# Substitutions in a nanobody designed against a Paenibacillus HPt domain-containing protein

The target is an HPt domain-containing protein from Paenibacillus: MVDISREQRMQAIIVKARRMFLQDALEREAVLRADMVLWNRQQLSNQQIGEHMYLYVHTLKGVAQTVGCDQVHQLSEAADSYSILHQNDWTEEVIQELRQYLDQLHIELQRELGHAEAL

The starting nanobody, numbered sequentially along its chain, is: EVQLVESGGGLVQPGRSLTLSCAASGFTSDINFVGWYRQAPGKQRELVALIILRFGVSADSVKGRFTISRDNAKNSIYLQMNSLRPEDTALYYCAKVDVGKGPKYTMKVEYWGQGTQVTVSS

Folding the sequences together gives this model.
Amino acid sequence: MVDISREQRMQAIIVKARRMFLQDALEREAVLRADMVLWNRQQLSNQQIGEHMYLYVHTLKGVAQTVGCDQVHQLSEAADSYSILHQNDWTEEVIQELRQYLDQLHIELQRELGHAEAL
Amino acid sequence: EVQLVESGGGLVQPGRSLTLSCAASGFTSDINFVGWYRQAPGKQRELVALIILRFGVSADSVKGRFTISRDNAKNSIYLQMNSLRPEDTALYYCAKVDVGKGPKYTMKVEYWGQGTQVTVSS
Repeated sequence: MVDISREQRMQAIIVKARRMFLQDALEREAVLRADMVLWNRQQLSNQQIGEHMYLYVHTLKGVAQTVGCDQVHQLSEAADSYSILHQNDWTEEVIQELRQYLDQLHIELQRELGHAEAL
Repeated sequence: EVQLVESGGGLVQPGRSLTLSCAASGFTSDINFVGWYRQAPGKQRELVALIILRFGVSADSVKGRFTISRDNAKNSIYLQMNSLRPEDTALYYCAKVDVGKGPKYTMKVEYWGQGTQVTVSS
């Protein structure tokens, strides 16, 4: 092939963005985990932490499919849908369920980042 | 209605720097998915830099010379172009891109700006 297609050049840029997306997602998760500590100490309300968790998973859902992180996309989409369903009543039970999604997302983010850095 | 207005283009000498600006309005959320494209004479538009969320990436053809950035308080996106070369001569467009709506590794331009001309010549 003499020339790289315009689509291939766009895809190369998106693949670069994948590694940065994964690094950024783990950094934002660490901030969210610090907020969860504050919530455990009753220094954040259920409303505050629920909205922080929602924003986090909604952001992951928006980008993960485009950058080719299929498992992150599936988990974040599920967490996003769960958040939307319960956004009018952020109970402790709802927040603990979202924590379970975040734990699963952490594992997948670490796995995907390890894979991306080996490339 | 989403509007993107580019500015900052002009005639510059090779080796100089130029900053392009894109004023964005009509977004319902933060400016999270925006790119700079360029179209050289006789060529098709090509992506040169992209913001996804809080970070930017540049095409290999301009790596190390062009940096994309964002100022959410001003609803503006910037392209810092350093070490300009005659082959960077093009019409530069700001574009809002649609992510997560199609096959993986694809992006569709949702809105284009009008473009701003950059000419690198002695």

All structures and effects on binding described here come from computation, not from experiment.

## Trial 1

V99I lengthens a binder CDR3 side chain that only grazes target G62 and T66. The variant ranks lower, and the starting design remains the parent sequence. No reliable pose emerges, and such light contacts do not explain the loss.

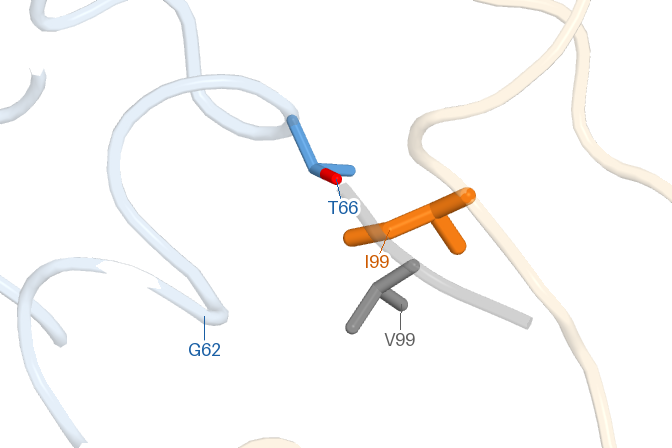
V99I is overlaid on the parent pose near target G62 and T66, with the old side chain gray, the new one orange and target residues blue. The close-ups each come from a single predicted structure, whose polar contacts are dashed; the text goes by what most predictions agree on, which may be fewer bonds.

## Trial 2

K104P replaces a CDR3 lysine that rests on target G68 and forms a salt bridge with D70. Predicted binding is reduced, so lysine stays. The variant's pose is uncertain, but this parent may depend on that charge pair.

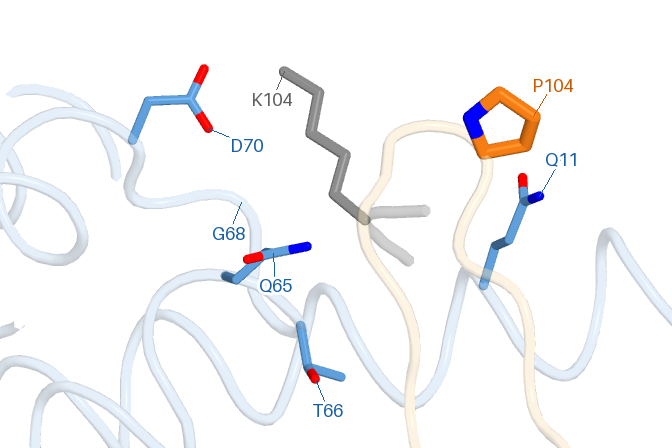
K104P is overlaid on the parent pose beside target G68 and D70.

## Trial 3

L50I, F55S and G56L in CDR2 accompany M107F in CDR3. Binder L50 touches target I13, F55 covers target A17, M20, F21 and D24, G56 brushes target M20, and M107 meets target M10 and I14.

The combination ranks far lower and is discarded. It cannot be placed reliably. Losing the broad aromatic contact at 55 is a plausible cause, though no substitution is isolated.

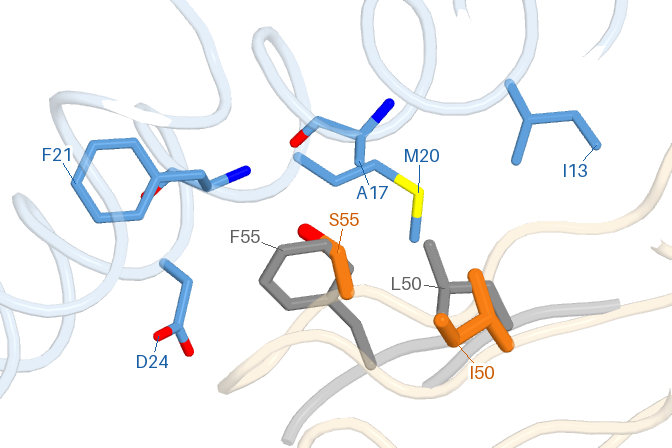
F55S and L50I are overlaid on the parent pose near target I13, M20 and F21.

## Trial 4

F55W, S58D and Y105V come together. Binder F55 covers the patch around target M20, and S58 has a backbone hydrogen bond with target K16. Binder Y105 lies against target I14, V15, V67 and G68, and hydrogen-bonds to R18 and the T66 backbone.

The set is computed to be unfavorable and is dropped. With no dependable pose, crowding at 55 and lost contacts at 105 remain only possibilities.

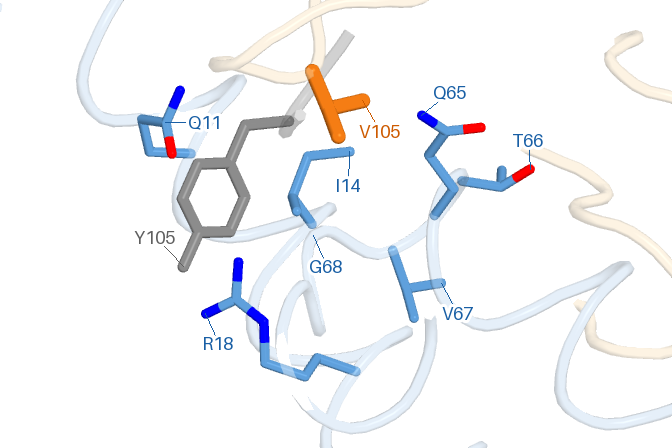
Y105V is shown with target I14, R18, T66 and V67.

## Trial 5

This trial combines S29V, I52V, L53S and M107I. Binder S29, in CDR1, has no steady contact. I52 touches target V63, L53 touches target F21, T59 and V63, and M107 meets target M10 and I14.

Predicted binding is improved, and this becomes the parent sequence. The pose shifts: V52 now meets target T66 and V67, S53 retains only target V63, I107 keeps the methionine's partners, and V29 still lacks any. Binder F33 gains target T66 and V67, and binder I31 gains a backbone hydrogen bond to T66, while the salt bridge from binder E46 to target R9 disappears. Shorter side chains may let the loops settle differently, but the credit belongs to the group.

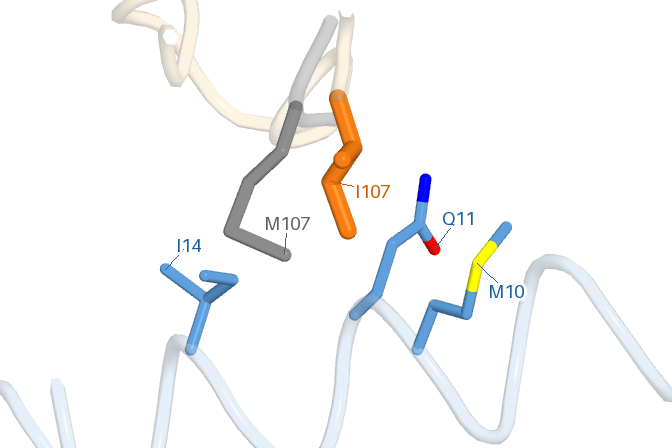
M107I is shown near target M10, Q11 and I14, with the old binder overlaid on the new pose.

## Trial 6

The substitutions are S53N, V99D, Y105W and I107T. Binder S53 touches target V63, while V99, Y105 and I107 all meet target I14. Y105 also hydrogen-bonds to target Q11 and R18.

The variant ranks lower and is set aside. N53 and T107 keep their predecessors' partners, but D99 leaves target I14 and W105 retains only that contact. Added polarity around an oily residue and the lost hydrogen bonds could both contribute.

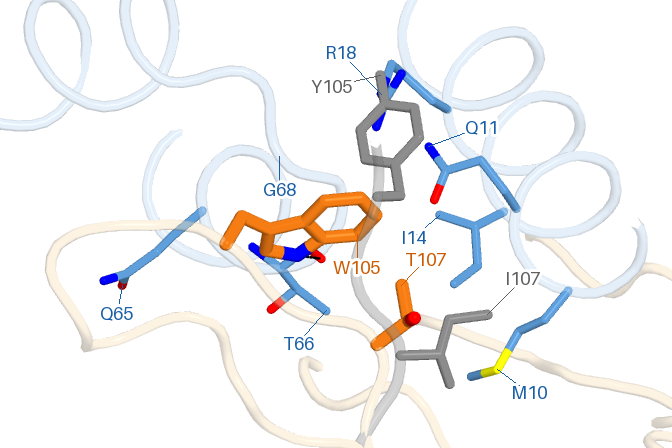
Y105W and I107T appear near target M10, I14 and R18, with the old binder overlaid on the new pose.

## Trial 7

F33N replaces a CDR1 ring lying against target T66 and V67. Predicted binding is greatly reduced, so phenylalanine stays. N33 hydrogen-bonds to the target T66 backbone, but binder I31 loses its bond to T66 and binder Y105 its bond to target Q11. A polar amide probably suits this largely nonpolar spot poorly, and one new hydrogen bond need not repay the disruption.

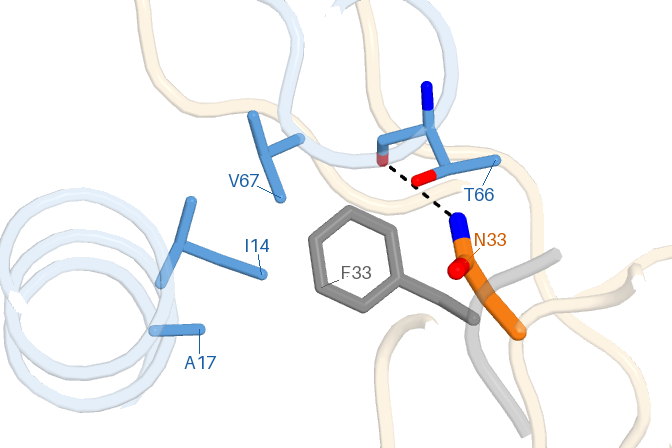
F33N is shown among target I14, A17, T66 and V67.

## Trial 8

F55Y adds a hydroxyl to the CDR2 ring that contacts target M20, F21 and D24. The substitution is computed to be favorable and joins the parent sequence. Y55 keeps those contacts and hydrogen-bonds to target D24. Tyrosine likely fits because this patch is hydrophobic with an acidic edge.

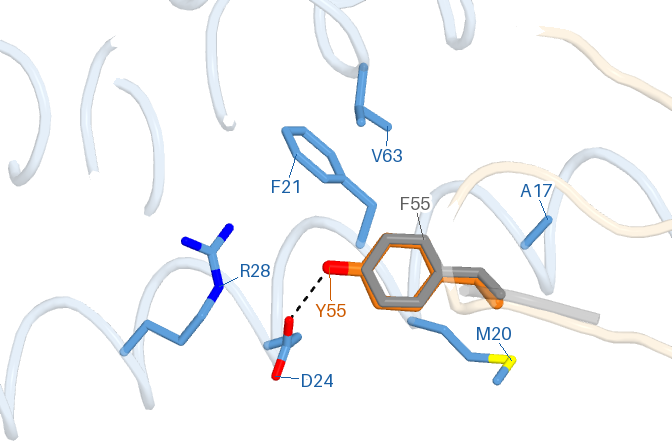
F55Y is shown beside target M20, F21 and D24.

## Trial 9

Y105P replaces a CDR3 tyrosine that touches target I14 and V15 and hydrogen-bonds to R18. The variant ranks higher and is carried forward. P105 keeps both hydrophobic partners and adds packing and a backbone hydrogen bond with target Q11. Meanwhile, the backbone of binder G102 bonds to target R18. Proline restricts backbone motion, so it may hold the loop in a shape suited to this helix.

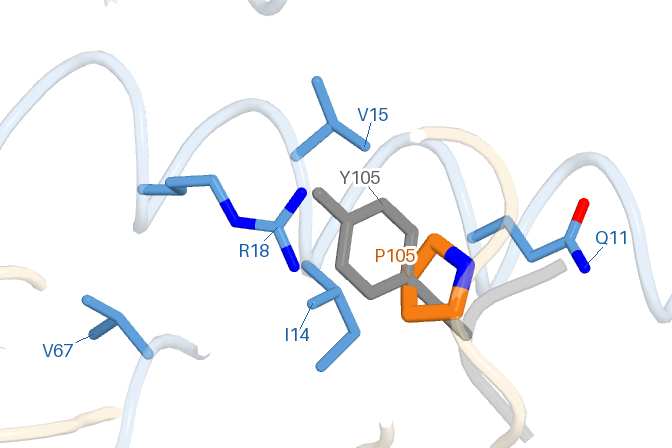
Y105P is shown with target Q11, I14, V15 and R18.

## Trial 10

V52S changes a CDR2 valine that sits against target T66 and V67. It ranks far lower, and valine is retained. There is no trustworthy pose, but the result suggests that this position needs a nonpolar surface that serine cannot supply.

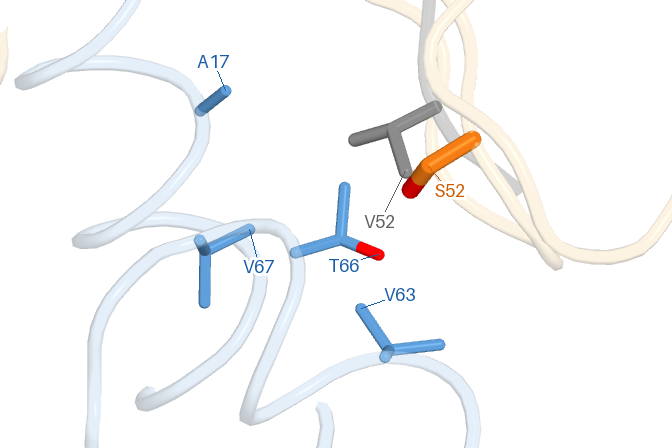
V52S is shown near target V63, T66 and V67.

## Trial 11

S53L, V99L and P103V alter binder residues touching target V63, I14 and L119, respectively. The combination is computed to be strongly unfavorable and is not kept. Its pose is unresolved. Crowding at 99 would agree with trial 1, although the pose has since shifted and either other substitution could be responsible.

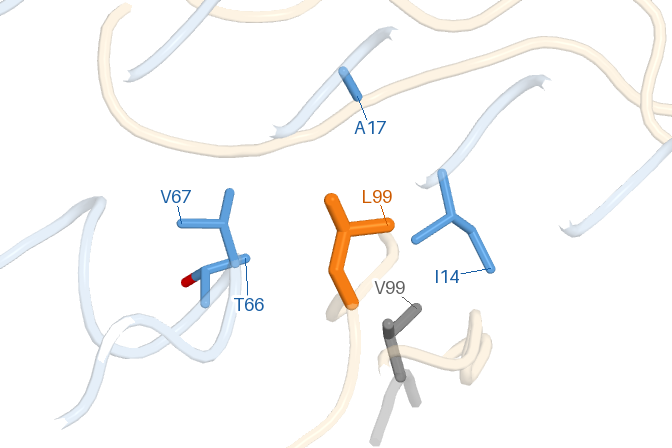
V99L is shown with target I14, A17, T66 and V67.

## Trial 12

I31L, V57E and P103I span all three CDRs. Binder I31 touches target G62 and bonds to T66, V57 lies on target I13, K16 and A17, and P103 meets target L119.

Predicted binding is sharply reduced, and the parent sequence stands. L31 and I103 preserve the earlier contacts, whereas E57 gains a salt bridge with target K16 but loses A17. Binder F33 also loses target A17. Placing a charge on this nonpolar surface may cost more than the salt bridge returns, though V57E is not tested alone.

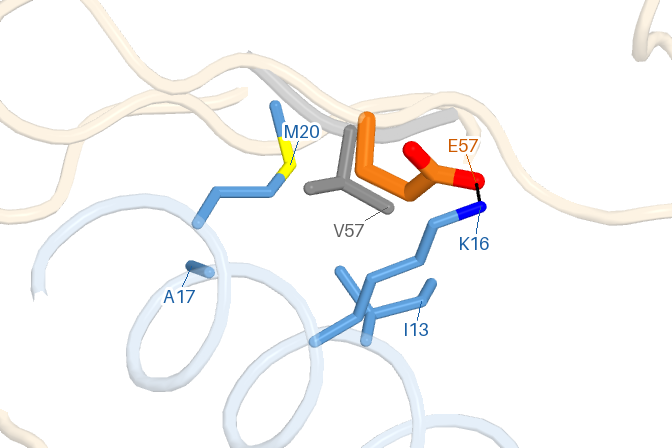
V57E is shown against target I13, K16 and A17.

## Trial 13

The substitutions are I31R, G100R and I107M. Binder I31 contacts target G62 and T66, G100 grazes target R18, and I107 rests on target M10, Q11 and I14.

This variant ranks lower and is dropped. R31 keeps the same contacts, R100 finds no steady partner, and M107 loses target Q11. Looser packing at 107 or the loss of glycine's flexibility might account for the result.

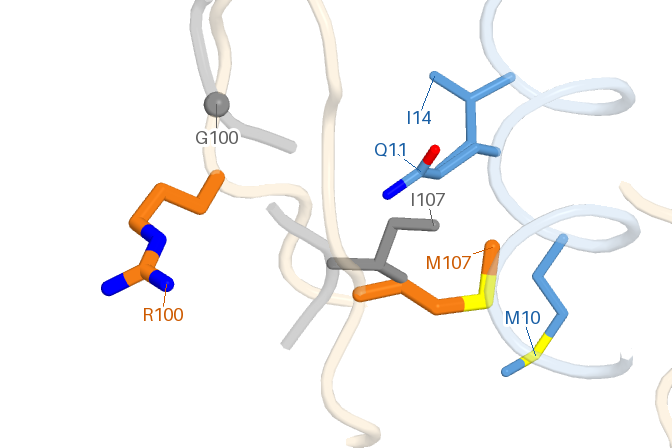
I107M and G100R are shown with target M10, Q11 and I14.

## Trial 14

K101S, P103Y and K104P all fall in CDR3. Binder K101 touches target G68 and forms a salt bridge with D70, P103 meets target L119, and K104 now only brushes target Q11.

The variant ranks higher and becomes the parent sequence. S101 keeps target G68 and hydrogen-bonds to D70. Y103 spreads across target V15, R18, H115, A116 and L119 and hydrogen-bonds to E112, while P104 settles on target Q11. The tyrosine's wider reach is an attractive explanation, but its effect is not isolated. Unlike in trial 2, K104P removes no salt bridge here, which may be why it is tolerated.

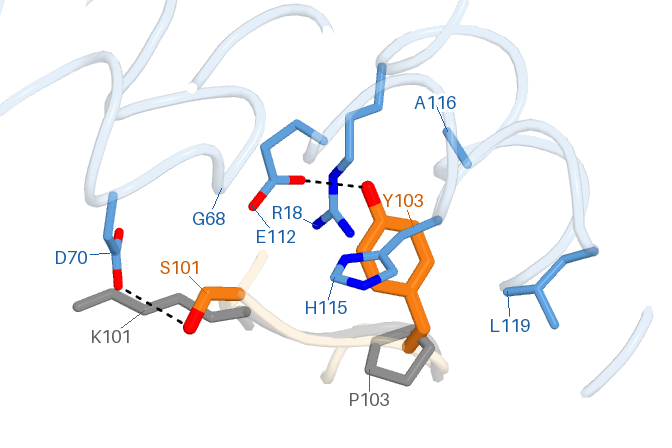
P103Y and K101S are shown with target R18, D70, E112, H115 and L119.

## Trial 15

V29S, I31N, F33A and G56A are made together. Binder V29 has no steady contact, I31 meets target G62 and T66, F33 covers target I14, A17, T66 and V67, and G56 skims target M20.

Predicted binding is essentially unchanged, and the parent sequence is kept. N31 and A33 only graze target T66, while contacts at 29 and 56 stay as they were. Elsewhere, binder E46 regains its salt bridge with target R9 and binder A59 meets target I13, perhaps offsetting the losses. The ring at 33 is thus dispensable in this combination, suggesting that trial 7 partly reflects asparagine's own chemistry.

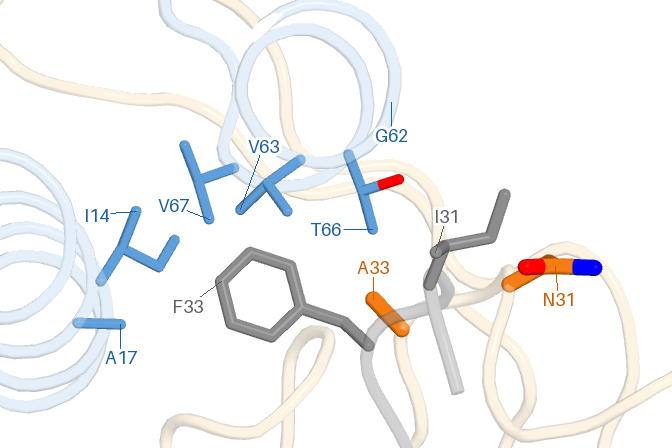
F33A and I31N are shown near target I14, G62, T66 and V67.

## What the predictions favor

The best design comes from trial 14 and ranks far higher than the start: EVQLVESGGGLVQPGRSLTLSCAASGFTVDINFVGWYRQAPGKQRELVALIVSRYGVSADSVKGRFTISRDNAKNSIYLQMNSLRPEDTALYYCAKVDVGSGYPPTIKVEYWGQGTQVTVSS

It carries S29V, I52V, L53S, F55Y, K101S, P103Y, K104P, Y105P and M107I.

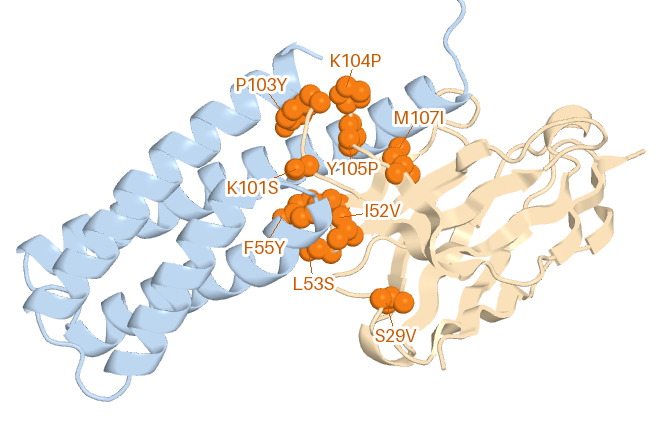
The final complex shows the target in pale blue and the binder in pale orange, with side chains that differ from the start as orange spheres.

The predictions favor nonpolar cover for the target helix bearing M10, I13, I14 and A17, supplied by binder F33, L50, V57, V99, P105 and I107, with framework Y37 and L47. Near target T66, they favor a small hydrophobic residue at binder position 52.

Tyrosine suits places where packing lies next to an acid: binder Y55 reaches target D24 and, with less direct evidence of benefit, Y103 reaches target E112. In CDR3, proline is preferred at 105, alongside glycines whose backbones bond to target R18 and a polar residue at 101 facing target D70.

The predictions argue against asparagine at binder position 33 and serine at 52. More tentatively, they disfavor extra bulk or charge at 99, charge at 57 and removing the ring at 55. New polar contacts appear most useful when the surrounding hydrophobic packing is preserved.